The target is a DUF3872 domain-containing protein from Bacteroidota, possibly just one domain of it.

Target sequence: MKLFFIIHFFLVAAIYGCRDAKPVLIQEFIPGTYIRFSSHELGKEHDTLTISVQNENATQYKITRRWKYERTGEAPEYQLIKTAGIYRDTENLLEDMDTGDLYSFDLKQNCLFIGTIKYQML

Starting nanobody (VHH), numbered sequentially like the target: QVQLQESGGGLVQAGGSLRLSCAASGRLPGNYALGWFRQAPGKEREFVAAVMWSNGSTYNADSVKGRFTISRDNAKNTVSLQMNSLKPEDTAVYYCAASAVLSLGKVNYQYWGQGTQVTVSS

Modelled complex:
């Protein structure tokens, strides 16, 4: 009878004691698609960043940018740029190794920044 | 992180030509756009021309198409604006500007030179 209660107590404590890991690491957030839309006197721009992880420990990334530009009365223009990124864990930044840009991430807003330029995650 | 220095402004007669130059600090990443904007007295700063650094694609405002040519020199890290067939309405302060993303909208340009005066007399 008493041994039975002791076993139940340990099982309950073990279950409640193991719910520790919770925070989303920046590296788990980084992969995804981020968009920037701009409308101005010259036309409309759609800029899409697709970031994918390239290694198991999430330190290397592929960055694909697709830019579309629409002007009234003209055919749309497109640009495709592919770069590589290295995660800098000390600063929690992604460095674009081809451009030198630093990408910062805001998990609360679900976005990234390049300088002051915001890209919203889809 | 990008510093810009303009040169080449001055006084020129209508129908004449002038060449502006902009030196940029360090190596320019491929996804940067460098451009020229101008501001006439009492007017807002307006787009003139831009070049995408990676592939040399150029974009011109309609008001200057066929008269102004933007070009880059990768070795010297410079952008130039050749201005031909100048008109009095081209009189303005011309600003070199850079964006960490490809854009033609002035709101997306974070780096600006101090400007150079171009005056076209009739």
């Amino acid at each position: 009878m008493k041994l039975f209660f002791i076993i139940h107590f340990f099982l309950v404590a073990a279950i409640y004691g193991c719910r520790d890991a919770k925070p989303v690491l920046i590296q788990e957030f980084i992969p995804g698609t981020y968009i920037r839309f701009s409308s101005h006197e010259l036309g409309k721009e759609h800029d899409t960043l697709t970031i994918s992880v390239q290694n198991e420990n999430a330190t290397q990334y592929k960055i694909t940018r697709r830019w579309k530009y629409e002007r009234t009365g003209e055919a749309p223009e497109y640009q495709l740029i592919k770069t590589a990124g290295i995660y800098r864990d000390t600063e929690n930044l992604l460095e674009d190794m081809d451009t030198g840009d630093l990408y910062s991430f805001d998990l609360k807003q679900n976005c990234l920044f390049i300088g002051t330029i915001k890209y919203q995650m889809l | 992180q990008v510093q810009l220095q303009e040169s080449g402004g001055g006084l020129v007669q209508a129908g004449g030509s002038l060449r502006l130059s902009c030196a940029a600090s360090g190596r320019l990443p491929g996804n940067y756009a460098l451009g020229w904007f101008r501001q006439a007295p009492g007017k807002e700063r307006e787009f003139v021309a831009a070049v995408m650094w990676s592939n040399g694609s150029t974009y011109n405002a309609d008001s200057v198409k066929g008269r102004f040519t933007i070009s880059r020199d990768n070795a010297k890290n410079t952008v130039s604006l050749q201005m031909n067939s100048l008109k009095p309405e081209d009189t303005a302060v011309y600003y070199c500007a850079a964006s960490a993303v490809l854009s033609l909208g002035k709101v997306n340009y974070q780096y600006w030179g101090q400007g150079t005066q171009v005056t076209v007399s009739s």

Every structure here is computed, and every verdict on binding comes from a prediction rather than a measurement.

## Positions 30 and 32

What do G30S and Y32F do in the nanobody's CDR1? Predicted binding is weaker, so the starting design remains the parent. Ser30 only grazes the target's Thr99, as glycine did. Phe32 loses tyrosine's light touch on the target's Asp101, perhaps because it lacks a hydroxyl to offer the carboxylate.

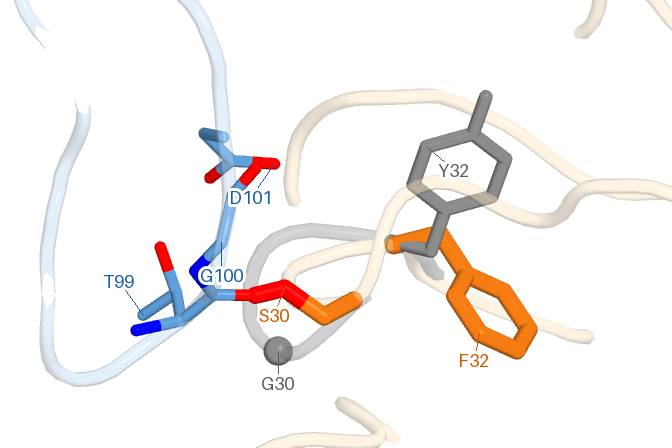
G30S and Y32F near target Thr99 and Asp101, with the old binder overlaid on the new pose, old side chains gray, new ones orange and target residues blue. The close-ups each come from a single predicted structure, whose polar contacts are dashed; the text counts only contacts that most of the models share.

## Positions 33 and 105

How do A33M in CDR1 and G105L in CDR3 fare? This candidate is a better predicted binder and becomes the parent. Ala33 had no lasting contact, whereas Met33 reaches the target's Trp67. Leu105 rests against the target's His40, which glycine only skimmed. Both substitutions put nonpolar bulk against a ring, and either could be behind the gain.

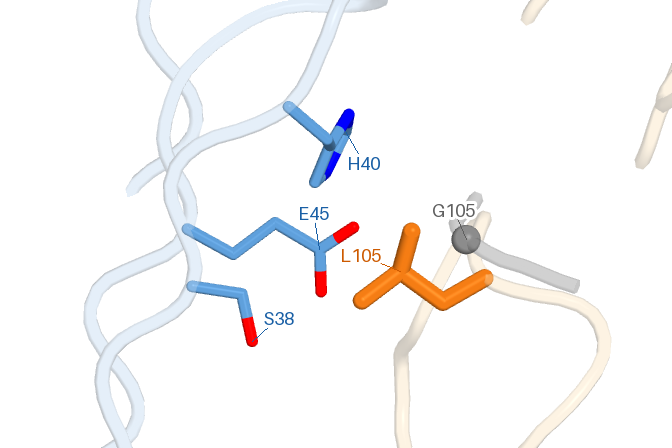
G105L beside target Ser38, His40 and Glu45.

## Positions 104 and 108

What happens with L104I and N108G in CDR3? Predicted binding is much weaker, and the parent stays. The parent's Leu104 lies against the target's Leu42 and Tyr69 while its backbone hydrogen-bonds to Glu45, and its Asn108 meets the target's Ile117. Isoleucine branches closer to the backbone and glycine removes a side chain, but the candidate has no reliable placement to show which matters.

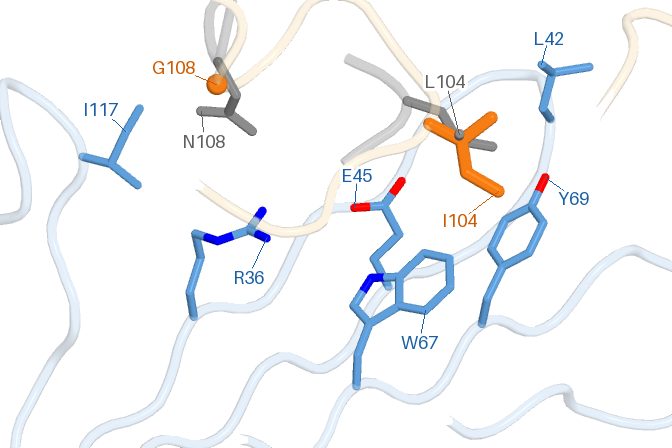
L104I and N108G with target Leu42, Glu45, Tyr69 and Ile117.

## Positions 59, 101 and 102

What about Y59F in CDR2, with V101F and L102M in CDR3? The result is a far poorer predicted binder and is dropped. In the parent, Tyr59 hydrogen-bonds to the target's Gln79, Val101 touches its Ile117 and Tyr119, and Leu102 sits against its Trp67 and Gln79. Losing the hydroxyl or crowding the loop could hurt, though the modelled complex is too uncertain to tell.

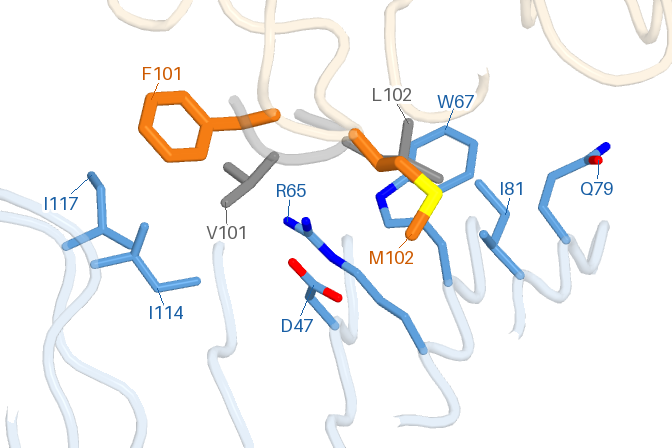
L102M and V101F among target Trp67, Gln79 and Ile117.

## Positions 59 and 104

How does Y59T work alongside L104I? Predicted binding falls sharply with no trustworthy pose, so neither is kept. Threonine is probably too short to replace the binder's Tyr59 across the target's Trp67, Tyr69 and Glu77. L104I has now appeared in two much weaker candidates, which casts suspicion on it without isolating it.

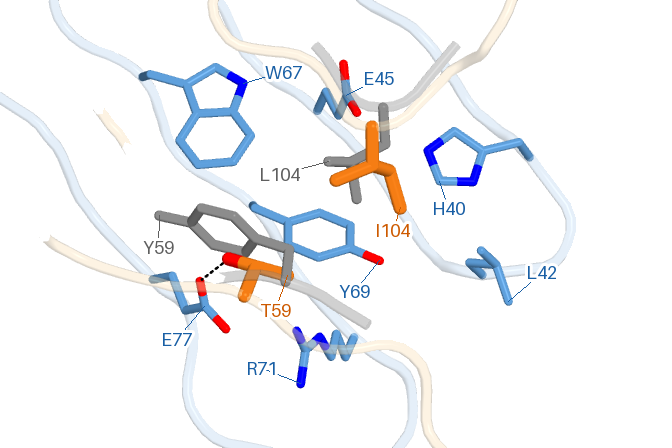
Y59T and L104I near target Leu42, Trp67, Tyr69 and Glu77.

## Positions 103 and 108

What comes of S103N and N108Y in CDR3? They give much weaker predicted binding, and the parent stands. Asn103 keeps serine's hydrogen bond to the target's Glu45 and adds one to Ser38. Tyr108 still meets the target's Ile117 and also reaches Arg36. Elsewhere, the binder's Met33 leaves target Trp67 and its Leu102 leaves target Gln79, so the larger side chains may disturb the neighbouring fit.

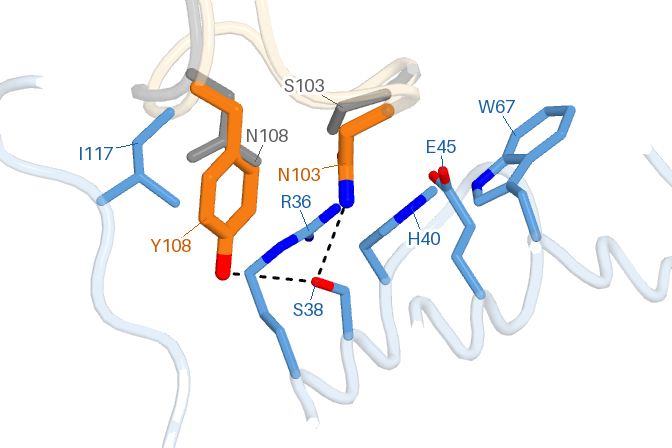
S103N and N108Y with target Arg36, Ser38, Glu45 and Ile117.

## Positions 32 and 100

Where do Y32H in CDR1 and A100D in CDR3 lead? To a poorer predicted binder, which is set aside. His32 loses the hydrogen bond that the parent's Tyr32 makes to the target's Asp101. Asp100 gives up alanine's backbone hydrogen bond to the target's Arg65 and sits loosely beside Asp101, where like charges probably repel.

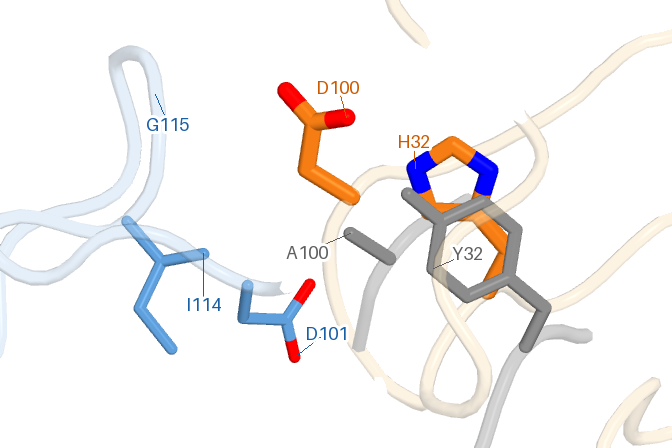
A100D and Y32H near target Asp101, Ile114 and Gly115.

## Positions 31 and 108

What follows from N31T in CDR1 and N108D in CDR3? Predicted binding is stronger, making this the new parent. Thr31 keeps contact with the target's Thr99 and trades a hydrogen bond to Asp101 for packing against Arg65 and Ile81. Asp108 exchanges contact with the target's Ile117 for a salt bridge to Arg36. Together these seem to outweigh lost hydrogen bonds from the binder's Leu102 and Ser103.

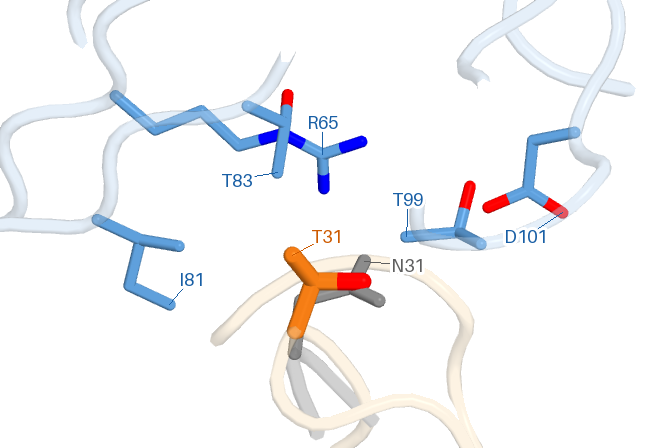
N31T beside target Arg65, Ile81, Thr99 and Asp101.

## Positions 52 and 99

How do M52Y in CDR2 and S99A in CDR3 compare with that parent? They weaken predicted binding and are not kept. Tyr52 covers the target's Gln79 and Ile81 as methionine did, while Ala99 loses serine's faint contact with the target's Ile117. The binder's Met33 also comes away from target Trp67, possibly displaced by the bulkier ring.

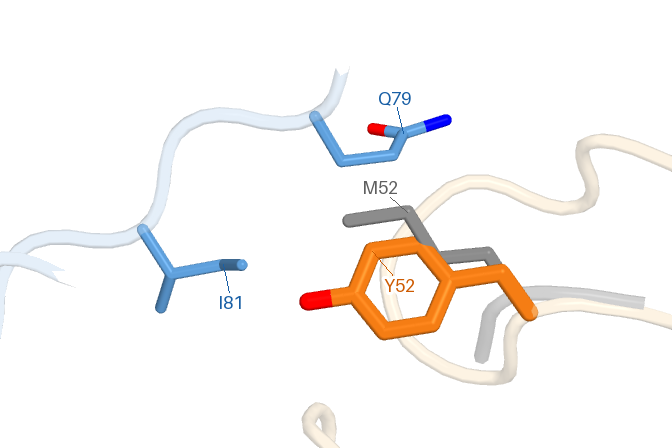
M52Y against target Gln79 and Ile81.

## Positions 30 and 100

What is the effect of G30V in CDR1 with A100R in CDR3? The pair makes a better predicted binder and is carried forward. Val30 only brushes the target's Ile81, Thr83 and Thr99. Arg100 replaces the backbone hydrogen bond to the target's Arg65 with a salt bridge to Asp101, although the binder's Tyr32 loses its own bond to that aspartate. Charge pairing is a plausible explanation, given the weaker candidate with Asp100.

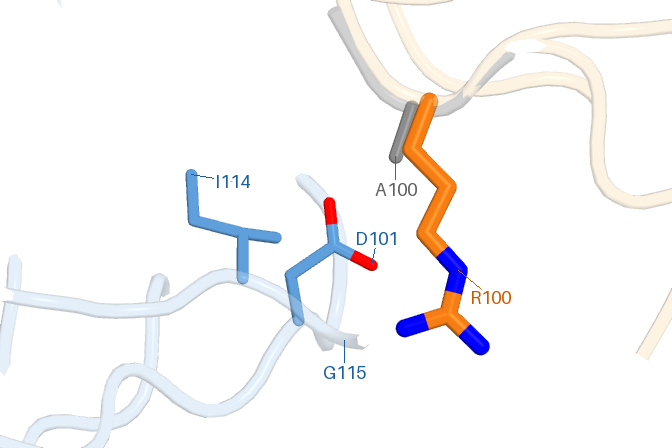
A100R near target Asp101, Ile114 and Gly115.

## Positions 102 and 103

What do L102F and S103M bring to CDR3? Predicted binding is far weaker, leaving the parent in place. Phe102 keeps leucine's contacts with the target's Trp67, Gln79 and Ile81 and adds Arg65. Met103 meets the target's Arg36, where serine lay lightly by Glu45 and Trp67. These contacts do not explain the drop, though the extra bulk may strain the loop.

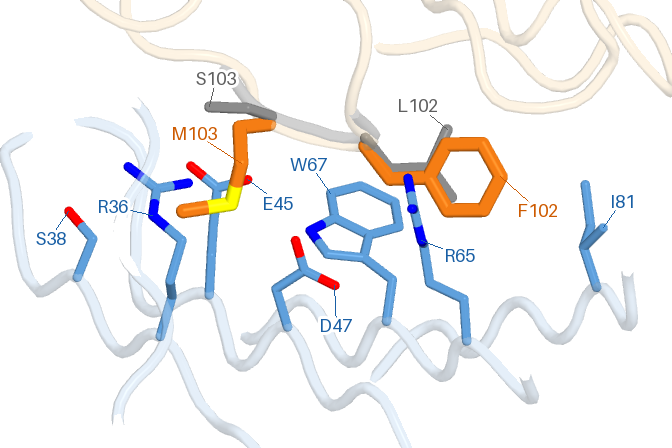
L102F and S103M among target Arg36, Arg65, Trp67 and Ile81.

## Positions 27, 30 and 104

How do R27N and V30T in CDR1 combine with L104P? They make a much poorer predicted binder, which is discarded. The pose shifts, and neither Asn27 nor Thr30 holds a contact, whereas Arg27 had hydrogen-bonded to the backbone of target Asp98. Pro104 moves from leucine's site on the target's Glu45, Trp67 and Tyr69 to His40, Glu41 and Leu42. Proline has no backbone NH, which may explain the lost hydrogen bond to Glu45.

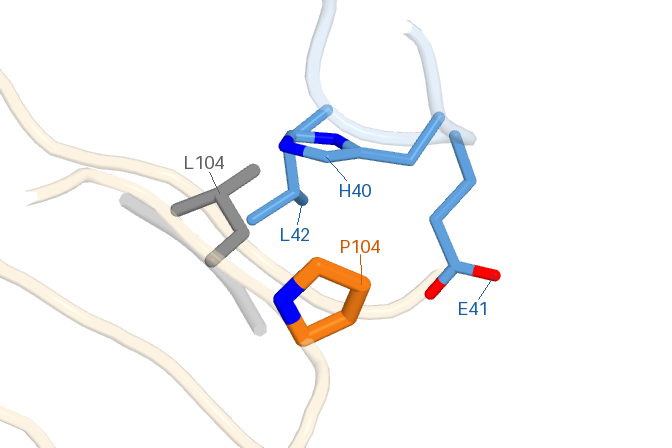
L104P by target His40, Glu41 and Leu42, with the old binder overlaid on the new pose.

## Positions 33 and 52

What if M33R and M52N replace these two methionines? Predicted binding is weaker, so both methionines stay. Arg33 swaps packing against the target's Trp67 for a salt bridge to Glu45. Asn52 hydrogen-bonds to the target's Gln79 but no longer covers Ile81, and the binder's Asn55, Ser57 and Tyr59 lose their bonds to Gln79. The new polar pairings apparently do not repay these losses.

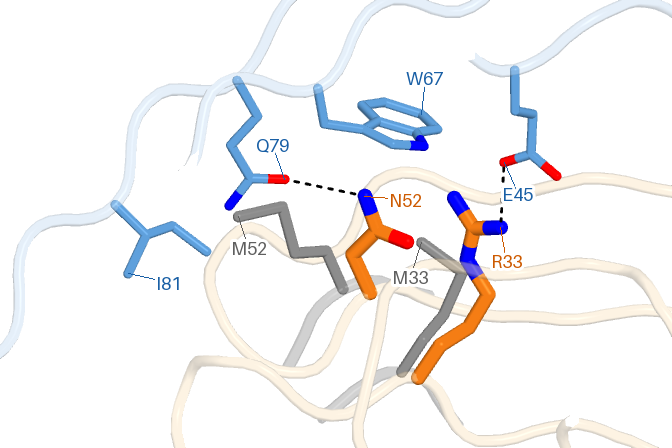
M52N and M33R with target Glu45, Trp67, Gln79 and Ile81.

## Positions 29, 100 and 102

What happens when P29S in CDR1 joins R100I and L102I? Predicted binding is about the same, and the parent is retained. In a shifted pose, Ser29 touches the target's Thr99 more lightly than proline did. Ile100 trades the salt bridge for the target's Ile114 and Ile117, plus a backbone hydrogen bond to Arg65. Ile102 moves toward the target's Leu42, Glu45 and Tyr69. Gains and losses seem to cancel.

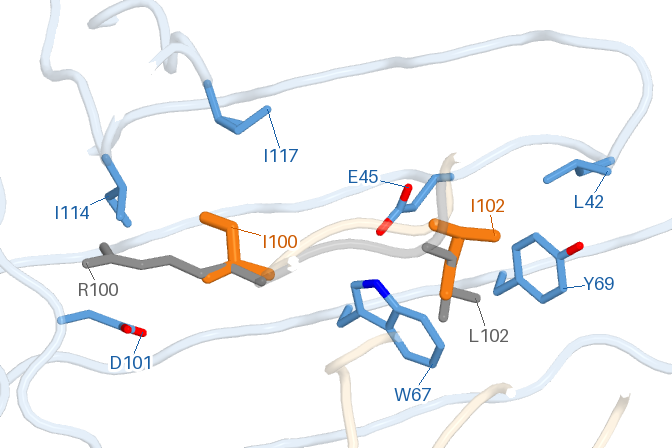
L102I and R100I near target Glu45, Trp67, Ile114 and Ile117, with the old binder overlaid on the new pose.

## Positions 29, 52 and 102

How does the combination of P29G, M52L and L102P do? Stronger predicted binding makes it the parent. Gly29 has less contact with the target's Thr99 than proline had, but the binder's Arg27 now reaches Thr99 and its Tyr32 regains the hydrogen bond to target Asp101. Leu52 preserves the packing against the target's Gln79 and Ile81. Pro102 keeps the backbone hydrogen bond to the target's Trp67 and lies against Trp67 and Arg65. It may also stiffen CDR3, though the three effects cannot be separated.

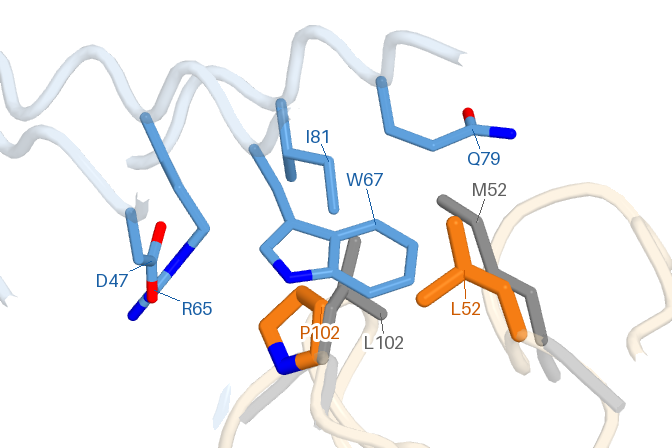
L102P and M52L among target Arg65, Trp67, Gln79 and Ile81.

## Positions 27, 29 and 104

What do R27P, G29A and L104H change? This is a far poorer predicted binder, and it goes no further. Pro27 loses arginine's contact with the target's Thr99 and its hydrogen bond to the Met97 backbone. Ala29 settles against that threonine, while the binder's Tyr32 lets go of target Asp101. His104 keeps all of leucine's partners, so the cost may lie in CDR1 or in placing a more polar residue against the target's Trp67 and Tyr69.

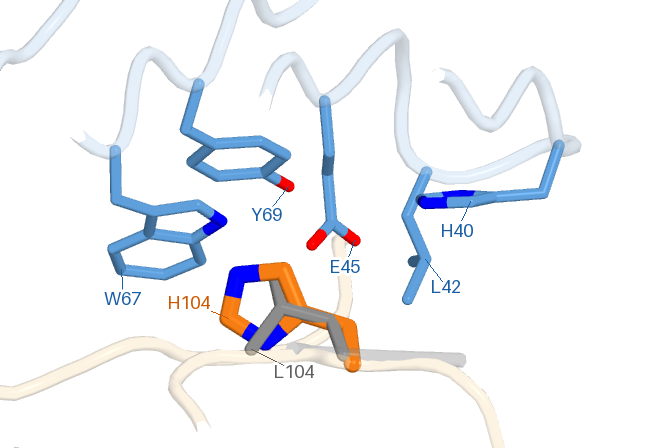
L104H beside target Glu45, Trp67 and Tyr69.

## Positions 55 and 59

What is the result of N55I and Y59M in CDR2? Predicted binding weakens, and the parent holds. Ile55 lies against the target's Gln79 and Ile81, and Met59 still covers its Trp67 and Tyr69. Neither side chain can make the hydrogen bond to Gln79 that its predecessor did, which is the likely cost.

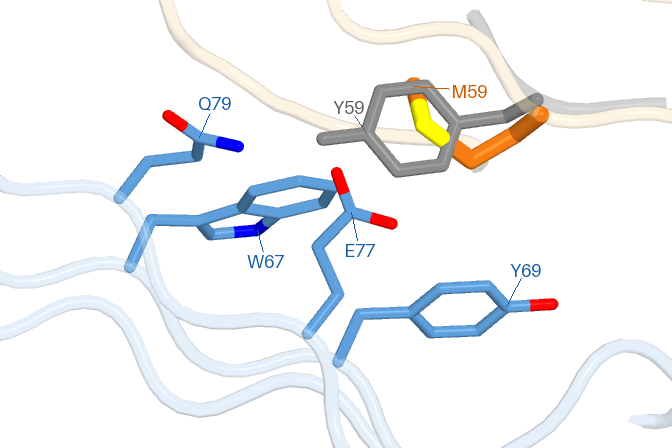
Y59M near target Trp67, Tyr69 and Gln79.

## What the predictions favor

The best design carries P29G, G30V, N31T, A33M, M52L, A100R, L102P, G105L and N108D. Its modelled interface is confident, and its predicted binding is much stronger than that of the starting nanobody.

Final sequence: QVQLQESGGGLVQAGGSLRLSCAASGRLGVTYMLGWFRQAPGKEREFVAAVLWSNGSTYNADSVKGRFTISRDNAKNTVSLQMNSLKPEDTAVYYCAASRVPSLLKVDYQYWGQGTQVTVSS

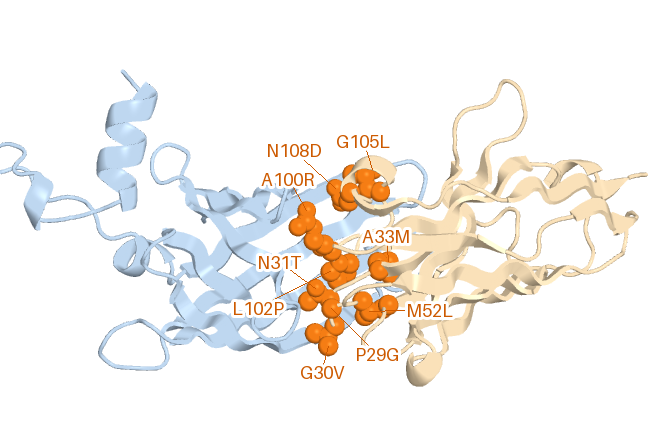
The whole final complex, with the target pale blue, the binder pale orange and side chains that differ from the start as orange spheres.

Every candidate combines substitutions, so these preferences are inferences. The predictions favor nonpolar cover for the target's strands: the binder's Met33, Pro102 and Leu104 around Trp67, Leu52 on Ile81, Val101 on Ile117 and Leu105 on His40. Backbone hydrogen bonds from binder positions 102 and 104 tie CDR3 to the target's Trp67 and Glu45.

Around that core, they favor matched polar partners. The binder's Asn55, Ser57 and Tyr59 hydrogen-bond to the target's Gln79, with Tyr59 also covering Trp67 and Tyr69. The binder's Tyr32 and Arg100 engage the target's Asp101, its Asp108 pairs with target Arg36, and its Arg27 reaches the backbone of target Met97.

On the binder, the predictions argue against an acid at 100, aromatic bulk at 52, 101, 102 or 108, and enlarging Ser103. Every candidate that replaces Arg27, Tyr32, Tyr59 or Leu104 is also a poorer predicted binder. Above all, they favor additions that leave the existing packing and hydrogen bonds intact, since extra contacts alone often come with weaker predicted binding.